Redesigning a minibinder against limonene-1,2-epoxide hydrolase

The target is limonene-1,2-epoxide hydrolase from Pseudonocardiaceae: MARQFGLLHRLYTECEVEITNIATNGEVVLTERFDVIRRGNWSARFWVCGTFVVRGGRVVLWRDYYDQAAFLGSCLAGVGRVAVAGVRGKR

The binder starts as: HHFSNSFVFLMPPILALAADDDASDEEVNEAKSIVDELVKSGEISDSEKKLLDKAFKLIEILRNQ

All structures and changes in binding described here are computer predictions, not laboratory measurements.

1. What happens with A19R, in the binder's first helix? The design is predicted to bind far worse. A19 sits against the target's W42, V79 and V82, whereas the arginine variant cannot be placed reliably on the target. A long, charged side chain probably fits poorly among these nonpolar neighbours. The starting sequence remains the working design.

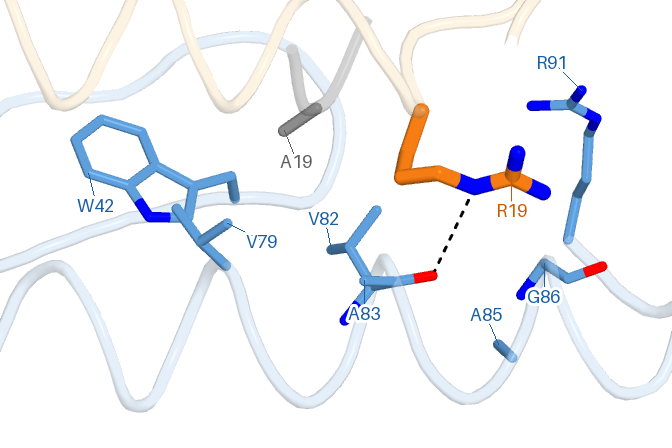
A19R is shown with the old side chain in gray, the new one in orange and target residues, including W42, V79 and V82, in blue. The close-ups each come from a single predicted structure, whose polar contacts are dashed; the description keeps to bonds found in a majority of the models.

2. How does the second helix respond to E27L + S33A? Predicted binding is much worse, and the pair is dropped. The binder's E27 forms a salt bridge with the target's R39, while S33 only grazes the target's R3. The variant has no dependable bound structure. Leucine cannot pair with a positive charge, which may matter, but the two replacements are not tested separately.

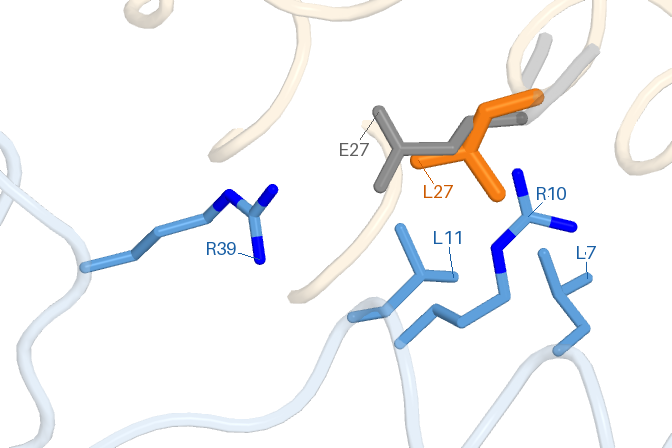
E27L is shown with target residues L7, R10, L11 and R39.

3. What about L17V + L58E, in the first and third helices? This design is also predicted to bind far worse and is set aside. Beforehand, L17 rests against the target's L11, and L58 just reaches the target's V79. Afterwards, the binder's position is uncertain. Valine is shorter and less suited to a helix than leucine, and glutamate brings charge near a nonpolar surface, so either could be responsible.

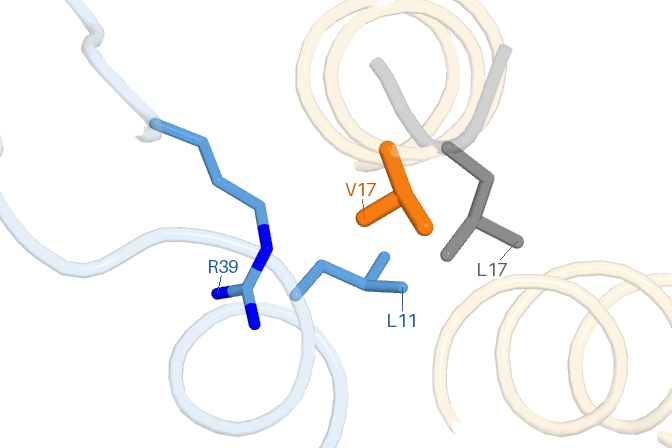
L17V appears beside target residues L11 and R39.

4. What does N5D + P13Y do in the first helix? The result is predicted to bind better and becomes the working design. Position 5 has no consistent target contact before or after. P13 touches the target's L8 and L11, whereas Y13 lies against its L7, R10 and L11, and the binder's L17 loses contact with L11. Tyrosine offers a broad ring and the backbone hydrogen bond donor that proline lacks. That is a plausible explanation, though a contribution from D5 cannot be excluded.

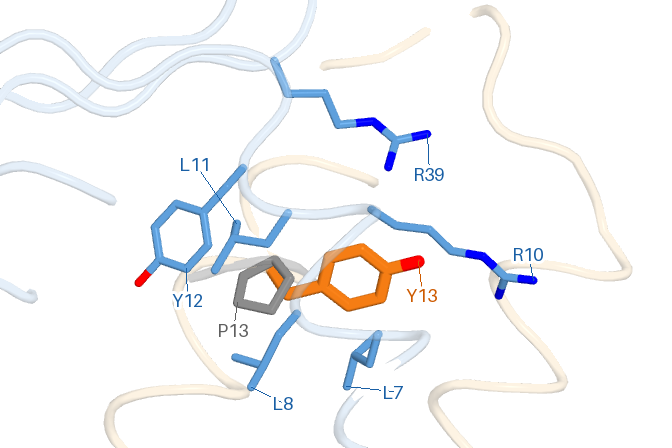
P13Y is shown among target residues including L7, L8, R10 and L11.

5. Does L62M, in the third helix, make a difference? Yes, the binder is predicted to bind better, and M62 is carried forward. Leucine only brushes the target's V79, while methionine settles against both V79 and A83. The binder's L58 also gains contact with V79, although its V8 leaves the target's Y66. The longer, more flexible side chain seems to reach this nonpolar helical surface more easily.

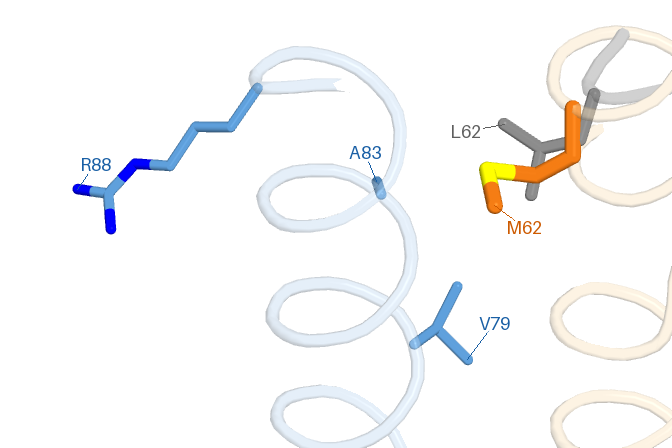
L62M is shown with target residues V79, A83 and R88.

6. What follows from F3H + S33F + E43K? Predicted binding is about the same, so the working design stands. In the binder's opening loop, H3 keeps the backbone hydrogen bond to the target's Q68 but gives up phenylalanine's packing against Q68 and L72. The binder's F7 also loses L72, while its V8 regains the target's Y66. Neither F33 nor K43 holds a target contact. The packing around position 3 may therefore be dispensable.

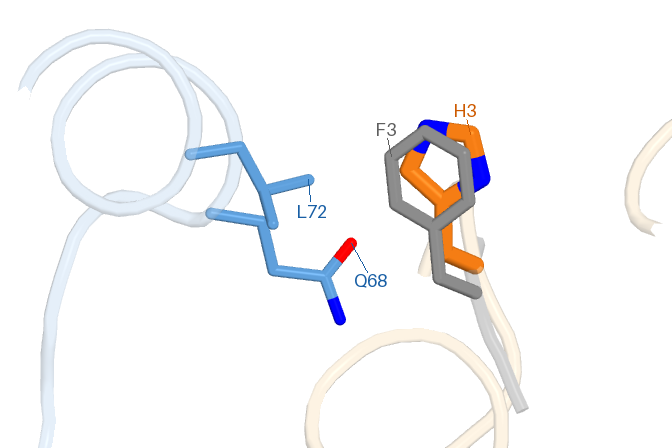
F3H appears beside target residues Q68 and L72.

7. How does A16G + A18K fare in the first helix? It is predicted to bind far worse and is discarded. A16 lies against the target's W42, A18 has no regular partner, and the variant yields no trustworthy complex. Glycine removes the methyl group facing the tryptophan and tends to loosen helices. That could explain the loss, although the added lysine may also interfere.

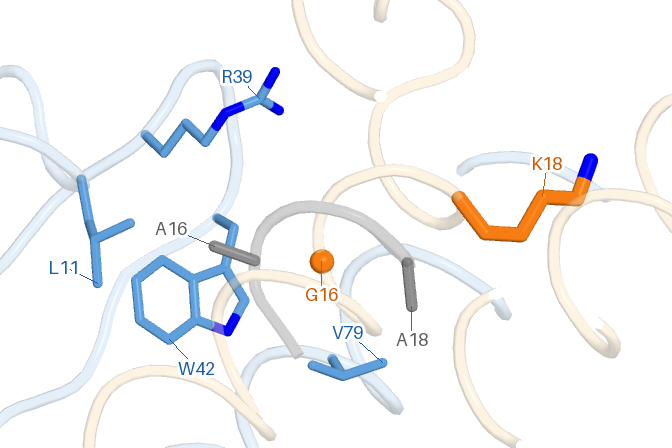
A16G and A18K are shown with target residues L11, R39, W42 and V79.

8. What if the same helix receives L10H + P12E? Much worse binding is predicted, and neither replacement is kept. P12 nestles against the target's F71, L72 and C75. In the variant the binder sits differently, with E12 touching the target's L7 and L72 and hydrogen bonding to its Q68. Position 10 loses its faint contact with L7. The nonpolar patch probably accommodates a charge poorly, and a new hydrogen bond need not mean a better interface.

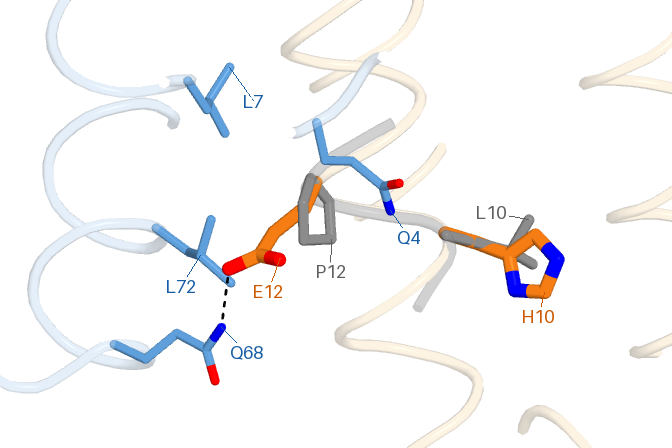
P12E and L10H are shown with target residues Q4, L7, Q68 and L72, with the old binder laid onto the new pose.

9. Where does A16F + A19D + E27R lead? The design is predicted to bind far worse, leaving the working design unchanged. A16 and A19 normally meet the target's W42, A19 also meets its V79 and V82, and E27 pairs with its R39. No reliable arrangement emerges for the variant. Each replacement is suspect: phenylalanine may crowd the tryptophan, aspartate puts charge beside valines, and arginine may repel R39.

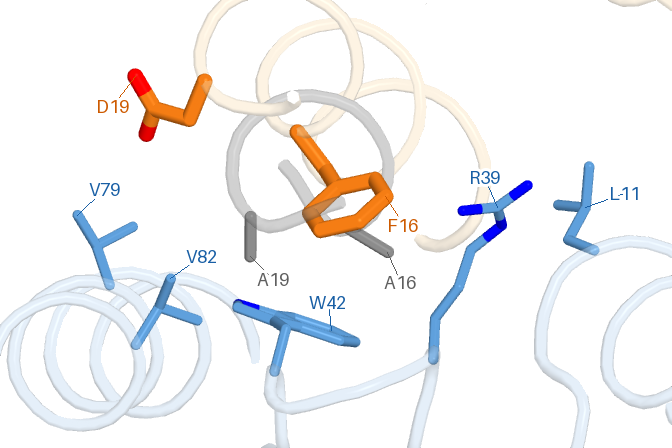
A16F and A19D appear with target residues including W42, V79 and V82.

10. What is the effect of L10D + S33T + E43Y? Predicted binding is again far worse, and all three are dropped. L10 and S33 only skim the target's L7 and R3, respectively, and the loop residue E43 has no lasting target contact. These sparse contacts do not explain the result, and the variant's placement is too uncertain to help. Both rounds that replace L10 so far go badly, but neither isolates it.

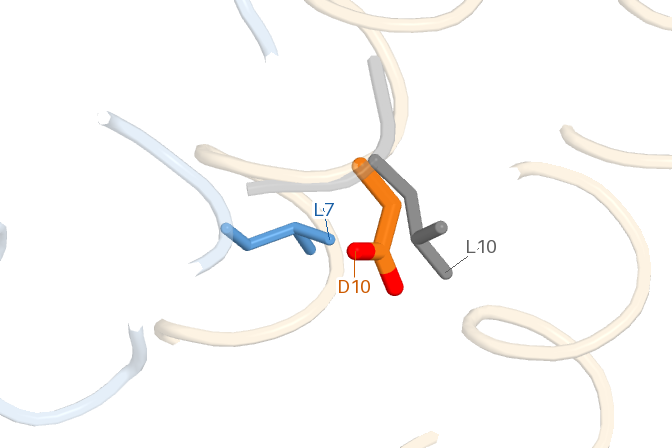
L10D is shown beside target residue L7.

11. Does V8T alone, in the first helix, change anything? The binder is predicted to bind about as well as before, so the working design keeps valine in this round. V8 touches the target's Q68 and F71, while T8 keeps the F71 contact and hydrogen bonds to Q68. Threonine resembles valine in shape, and trading a methyl group for a hydroxyl appears to be an even exchange here.

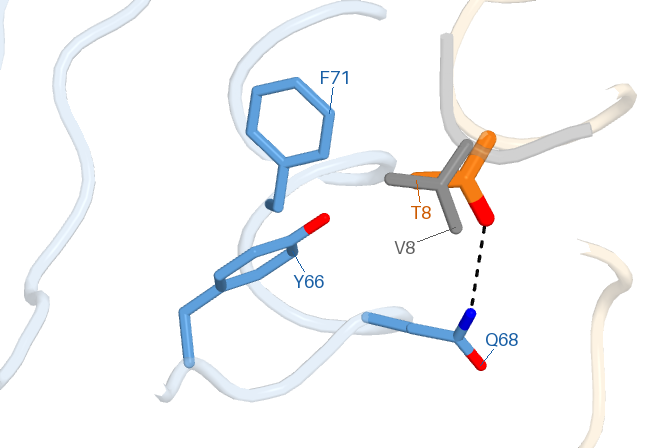
V8T is shown with target residues Y66, Q68 and F71.

12. And what of V8T + A19G? This pair is predicted to bind better and enters the working design. G19 only grazes the target's W42, V79 and V82, where alanine sat snugly, and T8 just brushes its Q68. The binder's Y13, A18 and D20 gain packing against the target's R10, V79 and R39, respectively, while F3 loses the target's Q68 and L72. Since V8T alone is neutral, A19G probably makes the difference, perhaps by letting this end of the helix settle closer.

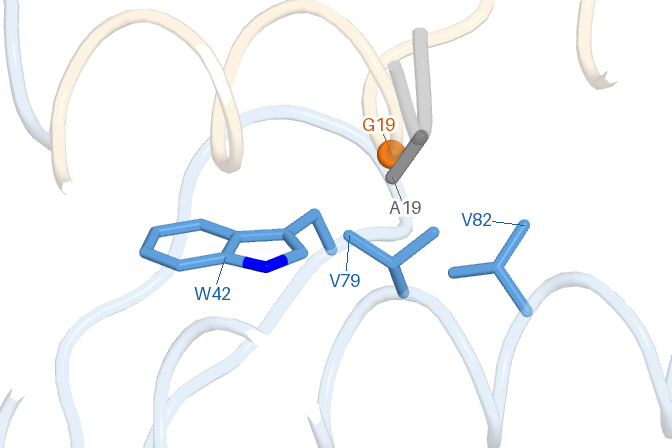
A19G appears with target residues W42, V79 and V82.

13. How does P12A + D20V + E26D compare? Better binding is predicted, and all three are carried forward. P12 now touches the target's L11, F71 and L72, of which A12 keeps only F71. In the loop, V20 stays against the target's R39 without aspartate's salt bridge, and position 26 has no steady partner either way. The binder's F3 and T8 gain hydrogen bonds to the target's Q68, and T8 also meets F71. Alanine may give a more regular helix than proline, but the credit cannot be assigned to one replacement.

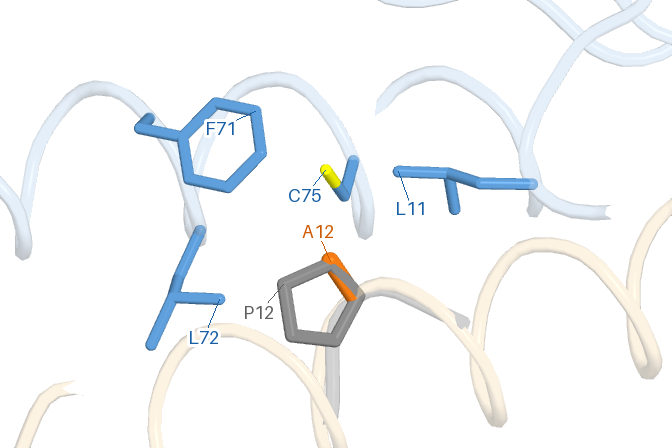
P12A is shown with target residues L11, F71, L72 and C75.

14. What comes of A12G + M62L? The design is predicted to bind far worse and is not kept. Where A12 rests on the target's F71, G12 makes only glancing contacts. M62 spans the target's V79, V82 and A83, while leucine scarcely reaches V79. The binder's L10 and I34 also lose the target's Q4. Reversing round 5 probably accounts for some of the loss, and glycine may add to it by removing packing and loosening the helix.

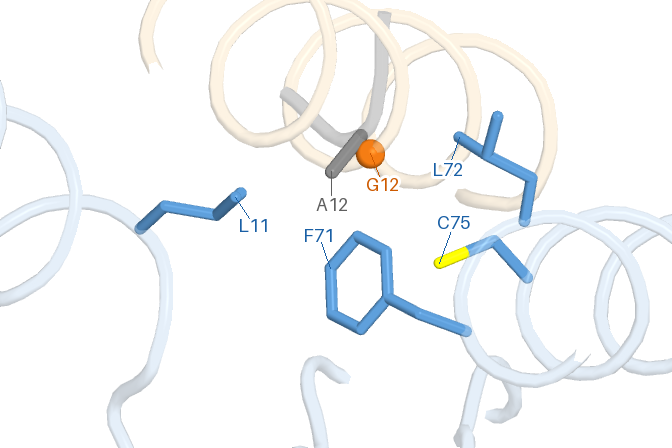
A12G is shown with target residues L11, F71, L72 and C75.

15. What does D5Y + E27H bring? Predicted binding is essentially unchanged, and the working design stays. D5 by now touches the target's F5, and tyrosine adds contact with its Q68. H27 loses the salt bridge to the target's R39 and only brushes its L11. Elsewhere the binder's L17 regains L11, while Y13, L15 and I34 each give up some packing. Gains and losses may cancel, but the E27 salt bridge does not appear essential in this setting.

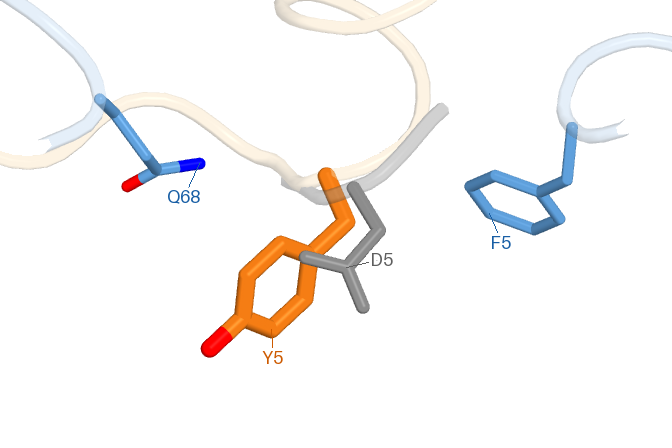
D5Y appears beside target residues F5 and Q68.

16. What happens with V20D + M62L, which restores two starting residues? The binder is predicted to bind worse, so V20 and M62 stay. D20 recovers its salt bridge to the target's R39, but L62 only skims the target's V79 and A83 and no longer meets V82. The binder's S6 and L10 lose packing against the target's Q4, and F9 loses the target's F5. Round 5 points to the missing methionine as a likely cause, and the restored salt bridge does not make up the difference.

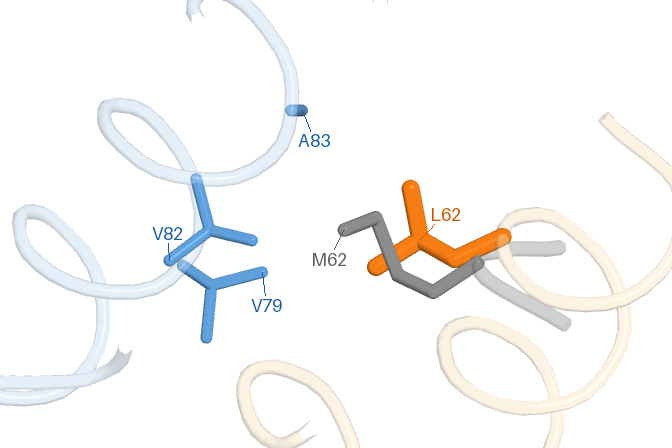
M62L is shown with target residues V79, V82 and A83.

The best design overall is the one from round 13, carrying N5D + V8T + P12A + P13Y + A19G + D20V + E26D + L62M. It is predicted to bind far better than the start, with a confidently modelled interface.

Its sequence is: HHFSDSFTFLMAYILALAGVDDASDDEVNEAKSIVDELVKSGEISDSEKKLLDKAFKLIEIMRNQ

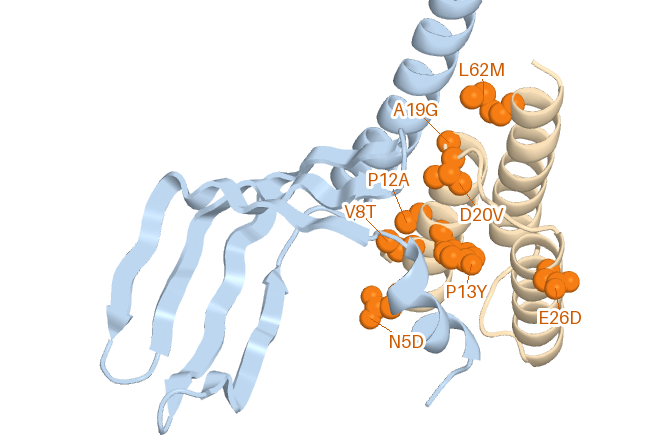
The whole final complex is shown with the target in pale blue, the binder in pale orange and the side chains that differ from the start as orange spheres.

What, then, does this target want from a binder? The predictions favor a largely nonpolar first helix at the centre of the interface. Large side chains cover the target's helices: F9 meets its F5 and L8, Y13 its L7, R10 and L11, M11 its L72, and L15 its C75, L76 and V79. Small ones suit the positions facing the target's F71 and W42, with alanine at 12 and 16 and glycine at 19. On the third helix, methionine at 62 is favored over leucine against the target's V79, V82 and A83.

Polar contacts surround this core. The binder's T8 and the backbone of F3 hydrogen bond to the target's Q68, and S6 to its Q4. Acidic residues face the target's arginines, D22 and E27 at R39, E30 at R10 and E37 at R3, although not every salt bridge seems necessary. The predictions argue most directly against arginine at 19. Less certainly, because these replacements come with others, they disfavor acidic residues at 12 and 19, glycine at 12 or 16, a bulky ring at 16 and polar residues in place of L10.